The target is the putative O-phosphotransferase Rv2636 from Mycobacterium tuberculosis.

Target sequence: MINPTRARRMRYRLAAMAGMPEGKLILLNGGSSAGKTSLALAFQDLAAECWMHIGIDLFWFALPPEQLDLARVRPEYYTWDSAVEADGLEWFTVHPGPILDLAMHSRYRAIRAYLDNGMNVIADDVIWTREWLVDALRVFEGCRVWMVGVHVSDEEGARRELERGDRHPGWNRGSARAAHADAEYDFELDTTATPVHELARELHESYQACPYPMAFNRLRKRFLS

Starting minibinder sequence: SVEAILALVDDIGGVMVGLALIDEGLATTPVMERVVALTKSPREKAILQEFVRQQKEEDEAAR

Co-folded model of the target and the binder:
Amino acid sequence: MINPTRARRMRYRLAAMAGMPEGKLILLNGGSSAGKTSLALAFQDLAAECWMHIGIDLFWFALPPEQLDLARVRPEYYTWDSAVEADGLEWFTVHPGPILDLAMHSRYRAIRAYLDNGMNVIADDVIWTREWLVDALRVFEGCRVWMVGVHVSDEEGARRELERGDRHPGWNRGSARAAHADAEYDFELDTTATPVHELARELHESYQACPYPMAFNRLRKRFLS
Amino acid sequence: SVEAILALVDDIGGVMVGLALIDEGLATTPVMERVVALTKSPREKAILQEFVRQQKEEDEAAR
């Protein structure tokens, strides 16, 4: 057994030699309207230490306002498709162009900067493409990242979209399919029928019980080896 | 236990296993030498080798 004072010094030395950031990342991945933002805010309330909430919408809605209008958006930002599926629910998808890709890749570097300085971050995300997932795996090398899947039934997601009124119908279904397609998780949560504060408590307990998350390393083996 | 943590080397990497062993108070010099041996990444192995070299010097200085 190593005494606690020596162990603490050893820990700092190994982390420094490896260039590992002290800041931790909880990454909440799932479709639009899955309840990720509410979950992140509830988790912040429960945690004793600071967790900054940095979500995909912070960066997406920083684009020029005209390019947020689906009727006006130029293809170098993104294009989109929609359809009504056999069950009567709508489906909507986004095809990122080079400008949206630049912004979305840059957000991972912005988050990394907080982690490098010792800030913990909880980030709600829609990992729309495999390329975004692969970039996150590279950018967060050496970080402790808890990859968390946030799910909602298609029916409940569609209902929440209608209530909000600020998204094209089908955005939940389309983004959920994209976000989950290649993902692997340390934890998964379903917001369909369980109150957000209860799920935040579950997330907090799961995070505390799992000091060394594995999902990102498994994803690196799949996509970067 | 040491063996349970060492079994994670391929899943979380040698540096993270070393940190886990330190956190549990299990990171004796012989244990850390096993982490080096099990670590496949050349970058991580080099970091851990230097860490162990410094650990050995500290062990000798404390005698």
């Amino acid at each position: 057994m190593i005494n606690p004072t020596r162990a603490r010094r050893m820990r700092y030395r190994l982390a420094a030699m490896a260039g590992m950031p002290e800041g931790k990342l909880i990454l909440l991945n799932g479709g639009s309207s899955a309840g990720k933002t509410s979950l992140a805010l509830a988790f912040q309330d429960l945690a004793a230490e600071c967790w900054m909430h940095i979500g995909i919408d912070l960066f997406w809605f920083a684009l020029p306002p005209e390019q947020l209008d689906l009727a006006r958006v130029r293809p170098e930002y993104y294009t989109w498709d929609s359809a009504v599926e056999a069950d009567g629910l709508e489906w909507f998808t986004v095809h990122p162009g080079p400008i949206l890709d630049l912004a979305m890749h840059s957000r991972y570097r912005a988050i990394r900067a907080y982690l490098d300085n010792g800030m913990n971050v909880i980030a709600d995300d829609v990992i729309w493409t495999r390329e975004w997932l692969v970039d996150a795996l590279r950018v967060f090398e050496g970080c402790r990242v808890w990859m968390v899947g946030v799910h909602v039934s298609d029916e409940e997601g569609a209902r929440r979209e209608l209530e909000r009124g600020d998204r094209h119908p089908g955005w939940n279904r389309g983004s959920a399919r994209a976000a989950h397609a290649d993902a692997e998780y340390d934890f998964e949560l379903d917001t369909t029928a369980t109150p957000v504060h209860e799920l935040a408590r579950e997330l907090h307990e799961s995070y505390q019980a799992c000091p060394y998350p594995m999902a990102f390393n498994r994803l690196r083996k799949r996509f970067l080896s | 236990s040491v063996e349970a943590i060492l079994a994670l080397v391929d899943d979380i990497g040698g540096v993270m296993v070393g940190l886990a062993l330190i956190d549990e108070g299990l990171a004796t010099t012989p244990v850390m030498e096993r982490v080096v041996a099990l670590t496949k990444s050349p970058r991580e192995k080099a970091i851990l080798q230097e860490f162990v070299r410094q650990q050995k010097e500290e062990d000798e200085a404390a005698r």

All structures and binding changes described here are computational predictions rather than experimental observations.

## Variant 1: T29V and D59E

The binder's T29, in helix 3, has no steady contact with the target, while D59, in helix 4, forms a salt bridge with target R6. With both edits, predicted binding is essentially unchanged, so the starting design remains the parent sequence, on which the next edits are made. V29 also lacks a target partner and E59 keeps the bridge, suggesting that either acid can serve there.

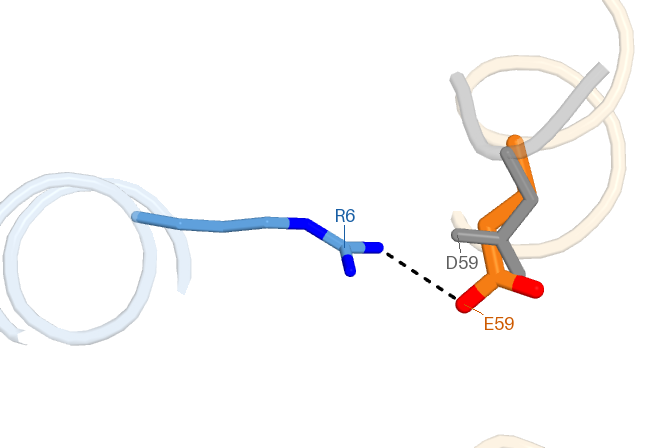
D59E beside target R6, with the old side chain in gray, the new one in orange and the target in blue. The close-ups each come from a single predicted structure, whose polar contacts are dashed; the discussion ignores those that don't recur across predictions.

## Variant 2: F51L

F51, in binder helix 4, lies against target M10, R13, L14 and M17. Leucine makes predicted binding slightly weaker, and F51 stays. L51 still reaches target L14 and M17 but loses M10 and R13. Both side chains are hydrophobic, so the ring's advantage probably lies in covering a broader surface.

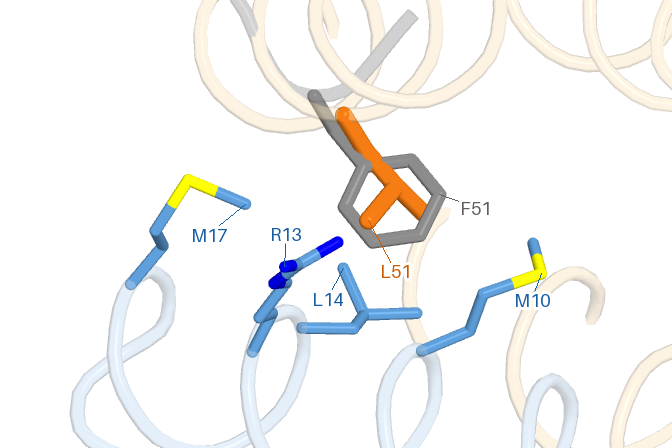
F51L with target M10, R13, L14 and M17.

## Variant 3: E58D

This edit shortens a helix 4 acid that pairs with target R6 and R13. Predicted binding holds steady, and the edit is set aside. D58 bridges only to R13, so the link from this position to R6 appears dispensable.

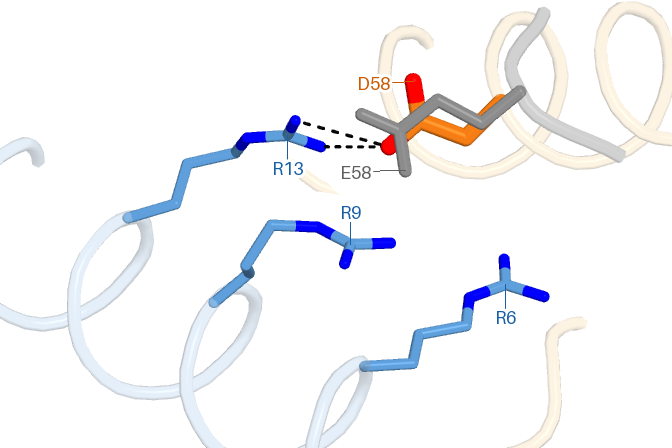
E58D with target R6, R9 and R13.

## Variant 4: A37E and Q54M

The binder's A37, in helix 3, makes no lasting target contact, and Q54, in helix 4, hydrogen-bonds to target R13. The pair leaves predicted binding about the same, and neither edit is kept. E37 remains out of contact, while M54 rests against target R13 and M17, perhaps an even trade of a hydrogen bond for packing.

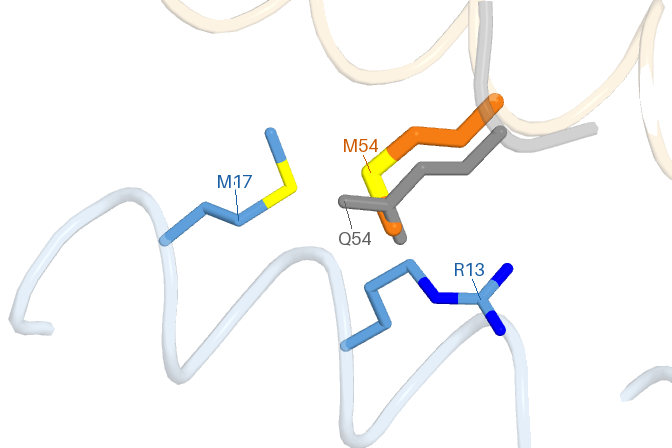
Q54M with target R13 and M17.

## Variant 5: Q54I

The same glutamine, with its hydrogen bond to target R13, now becomes a branched hydrophobic residue. There is no appreciable change in predicted binding, and the parent sequence stands. I54 leans on R13 but cannot hydrogen-bond through its side chain, suggesting that the original bond offers little advantage over nonpolar contact.

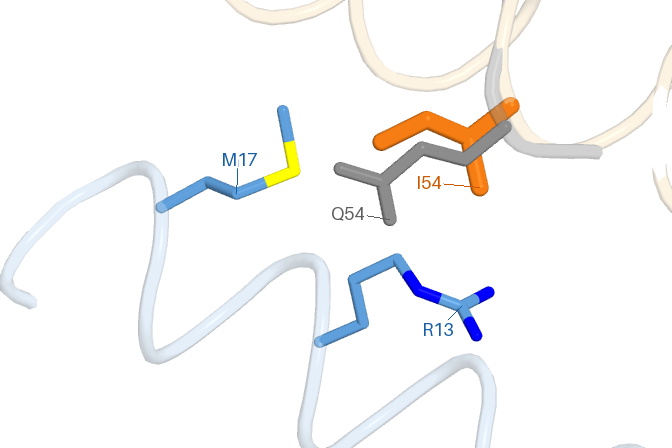
Q54I with target R13 and M17.

## Variant 6: L19I and Q55R

L19, in binder helix 2, sits against target R11, L14 and M20, while Q55, in helix 4, only grazes target R6 and M10. Predicted binding is slightly stronger, and both edits enter the parent sequence.

I19 keeps its contacts with target R11 and L14 but loses M20 in this model. R55 packs against target M10, yet puts a positive charge near the likewise positive R6. These mixed changes do not readily explain the gain, and neither edit can be credited alone.

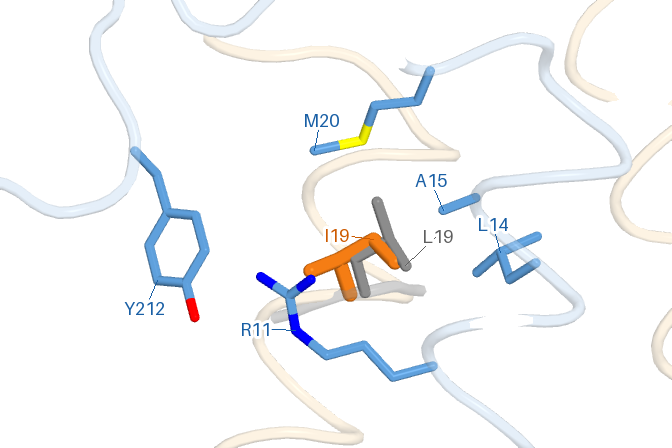
L19I with target R11, L14, A15, M20 and Y212.

## Variant 7: M16F

The binder's M16, in helix 2, contacts target M20, R144 and Y212, all loop residues. Phenylalanine gives stronger predicted binding and is carried forward. F16 touches the same residues, and nearby binder I19 gains contact with target A15. A flat, rigid ring may fill this site better than flexible methionine, with less freedom of movement to give up on binding.

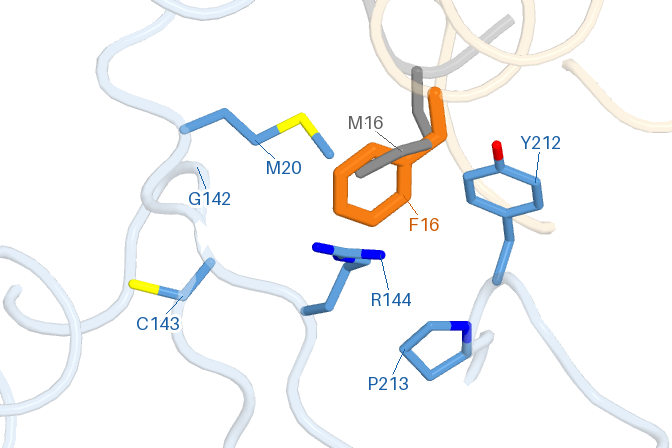
M16F among target M20, R144, Y212, P213 and their neighbours.

## Variant 8: D10N and A27W

D10, in binder helix 1, makes backbone hydrogen bonds to target N217 and K221. A27, in a binder loop, just brushes target I2 and M10. Predicted binding becomes much weaker, and both edits are dropped.

N10 preserves the backbone bonds. W27 presses against target I2 and M10, while helix 2 loses contacts: binder I19 with target A15 and M20, and binder I22 with target L14. The bulky ring may be displacing that helix, although the loss of charge at position 10 could also contribute.

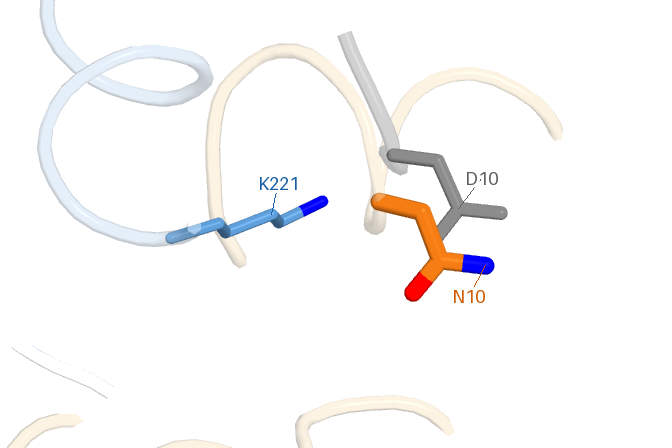
D10N with target K221.

## Variant 9: A27L

Here the loop alanine, with its faint contact to target I2 and M10, is edited alone. The result is much weaker predicted binding, so A27 stays. The model cannot place this binder on the target with confidence, which leaves no new contacts to interpret. The single edit does show that the position is sensitive, plausibly because there is little room for a larger side chain.

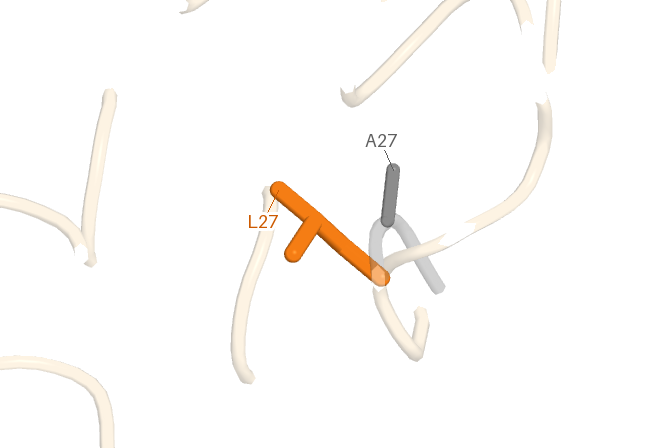
A27L with the old binder laid onto the new pose and no target residues drawn.

## Variant 10: A20R

A20, in binder helix 2, touches target Y212. With arginine there, predicted binding is weaker, and the parent sequence is retained. R20 still meets Y212, but binder I19 loses its packing with target M20, as does binder D23 with target R11. In this sequence context, fitting the long side chain may disturb its neighbours.

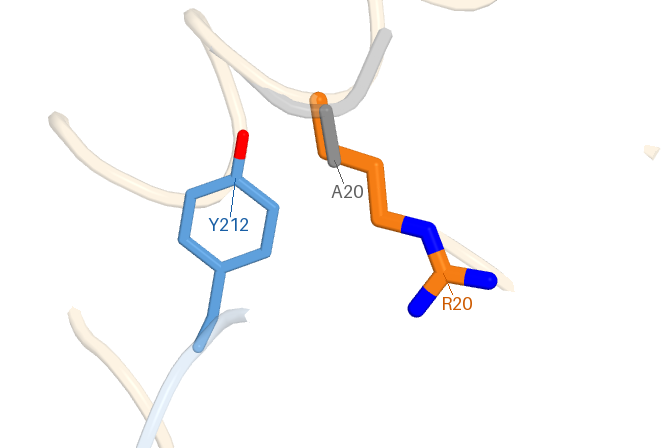
A20R with target Y212.

## Variant 11: V15L and A27V

Both edits add bulk to the binder: V15, in helix 2, rests on target A18, and A27 lies at the edge of contact with target I2 and M10. Together they make predicted binding much weaker, and neither is kept.

L15 reaches target M20 as well as A18, and V27 packs against target I2 and M10. As in variant 8, binder I19 loses target A15 and binder I22 loses target L14. The effect of V15L cannot be separated, but tryptophan, leucine and valine at position 27 all accompany large losses, which points to crowding there.

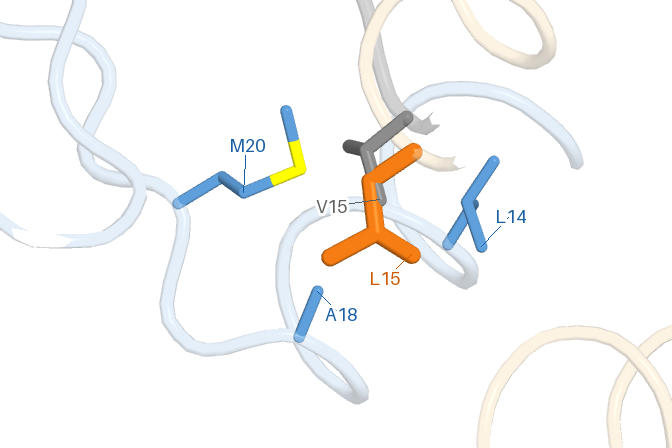
V15L with target L14, A18 and M20.

## Variant 12: Q54V

In the current parent sequence, Q54 of helix 4 only skims target R13 and M17. Valine leaves predicted binding where it was and is not adopted. V54 settles against R13. With methionine, isoleucine and valine all tolerated, this position seems to have little influence on the interface.

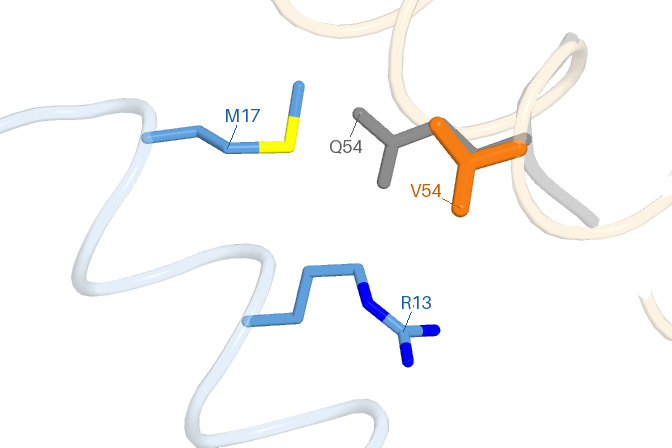
Q54V with target R13 and M17.

## Variant 13: F16V and R43V

The binder's F16 contacts target M20, R144 and Y212. Its R43, in helix 4, hydrogen-bonds to the backbone of target A18 and lies against target E141, forming a salt bridge. Predicted binding is far weaker with the two valines, and both are discarded.

V16 retains only Y212, and V43 has no steady partner. Valine is probably too short to replace either residue, and it cannot supply arginine's polar interactions. How the loss divides between the edits is unknown.

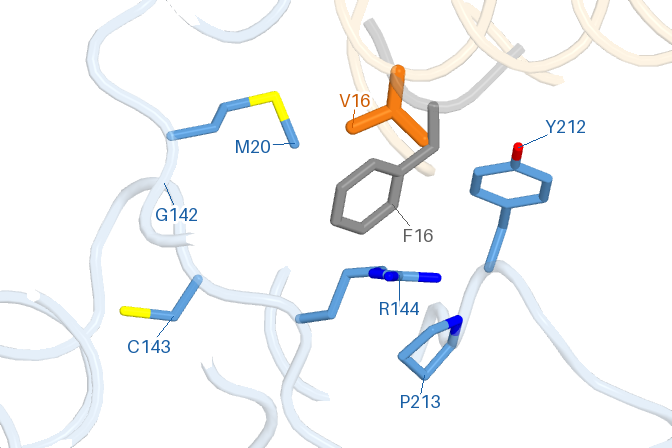
F16V among target M20, R144, Y212, P213 and their neighbours.

## Variant 14: R55E

This edit reverses the charge of binder R55, which touches target M10 and sits close to target R6. Stronger predicted binding follows, and E55 joins the parent sequence.

The glutamate keeps the M10 contact and forms salt bridges with target R6 and R13. Binder E58 also gains a bridge to target R9, and binder G25 recovers a backbone hydrogen bond with target I2 that disappeared in variant 6. The likely reason is that attraction replaces repulsion on an arginine-rich face. R55 arrived in a favorable pair of edits, which did not make it the best residue for its site.

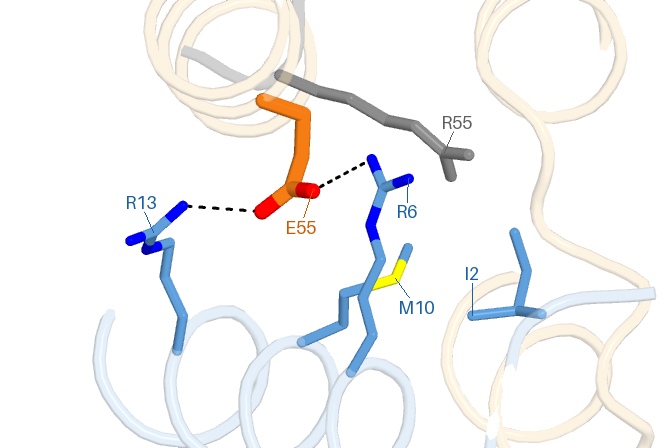
R55E with target I2, R6, M10 and R13.

## Variant 15: D23E

D23, in binder helix 2, forms a salt bridge with target R11 and a hydrogen bond with target Y212. Lengthening it makes no real difference to predicted binding, so D23 remains. E23 preserves both interactions and adds packing against R11. The acidic group appears to work at either length.

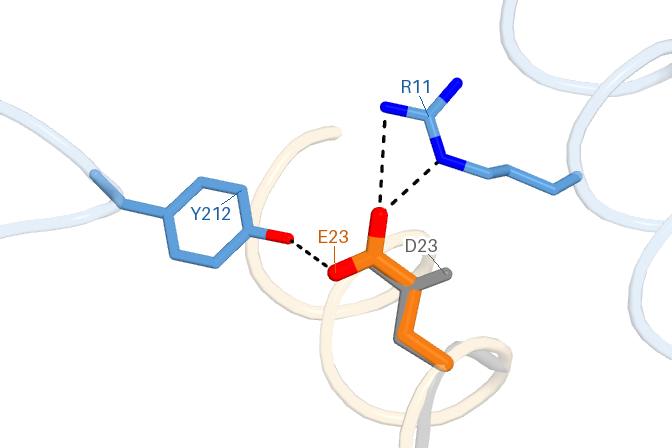
D23E with target R11 and Y212.

## Variant 16: D11Q

The binder's D11, in helix 1, lies against target M214 and makes a backbone hydrogen bond to target N217. Predicted binding is weaker with glutamine, and the edit is dropped. Q11 keeps both contacts, so these do not explain the result. The missing negative charge may matter, since D11 pairs with target K221 in some of the other models. Binder E58 also loses its bridge to target R9.

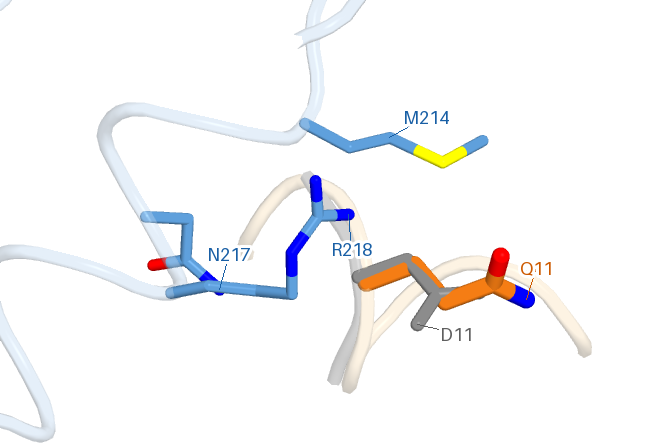
D11Q with target M214, N217 and R218.

## Variant 17: I19L and A20R

In binder helix 2, I19 touches target R11, L14, A15, M20 and Y212, and A20 touches Y212. The edits restore the original leucine and revisit the arginine of variant 10. Predicted binding is stronger, and both are kept.

L19 holds all of isoleucine's partners except A15, and R20 rests on Y212. Elsewhere, binder D11 gains a salt bridge with target R218, while binder F16 loses target M20. Since A20R alone weakened predicted binding, its effect may depend on its neighbour: leucine branches farther from the backbone than isoleucine and might accommodate it better. That remains uncertain, because I19L is not tested alone and position 55 has also changed since variant 10.

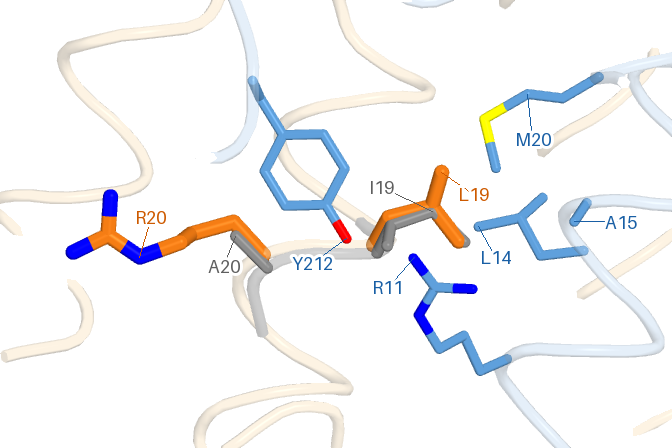
I19L and A20R with target R11, L14, A15, M20 and Y212.

## The resulting design

Variant 17 is the best design overall. It differs from the start by M16F, A20R and Q55E, its predicted binding is much stronger, and its interface is modelled with confidence.

Final sequence: SVEAILALVDDIGGVFVGLRLIDEGLATTPVMERVVALTKSPREKAILQEFVRQEKEEDEAAR

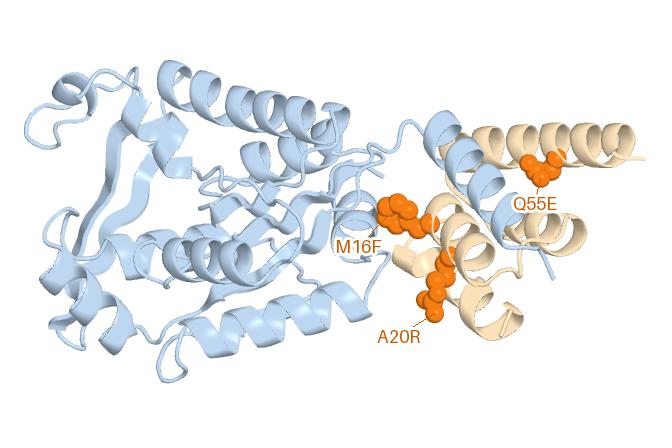
The whole final complex, with the target in pale blue, the binder in pale orange and the side chains that differ from the start as orange spheres.

## What this target wants from a binder

The predictions favor a hydrophobic centre built from binder helices 2 and 4. The binder's V15, L19, I22, I47, L48 and F51 cover the target surface around M10, L14, M17 and A18, while F16 meets target R144, Y212 and P213. Phenylalanine is preferred to methionine at position 16 and, slightly, to leucine at 51. Arginine at 20 is favored only in the variant that also carries L19 and E55.

Around that centre, the predictions favor acids facing the target's basic residues. Binder E55, E58 and D59 face target R6, R9 and R13, binder D23 faces target R11, and binder D11 faces target R218. Either acid serves at 23, 58 and 59, and position 54 accepts several hydrophobic replacements. Binder R43 supplies the opposite charge for target E141, and binder D10 and G25 add backbone hydrogen bonds.

The predictions argue against enlarging the binder's A27, neutralizing D11, leaving a positive charge at 55 where an acid fits, or cutting F16 and R43 down to valine together. New contacts help only if the rest of the interface can accommodate them, and at position 27 the predictions favor keeping alanine.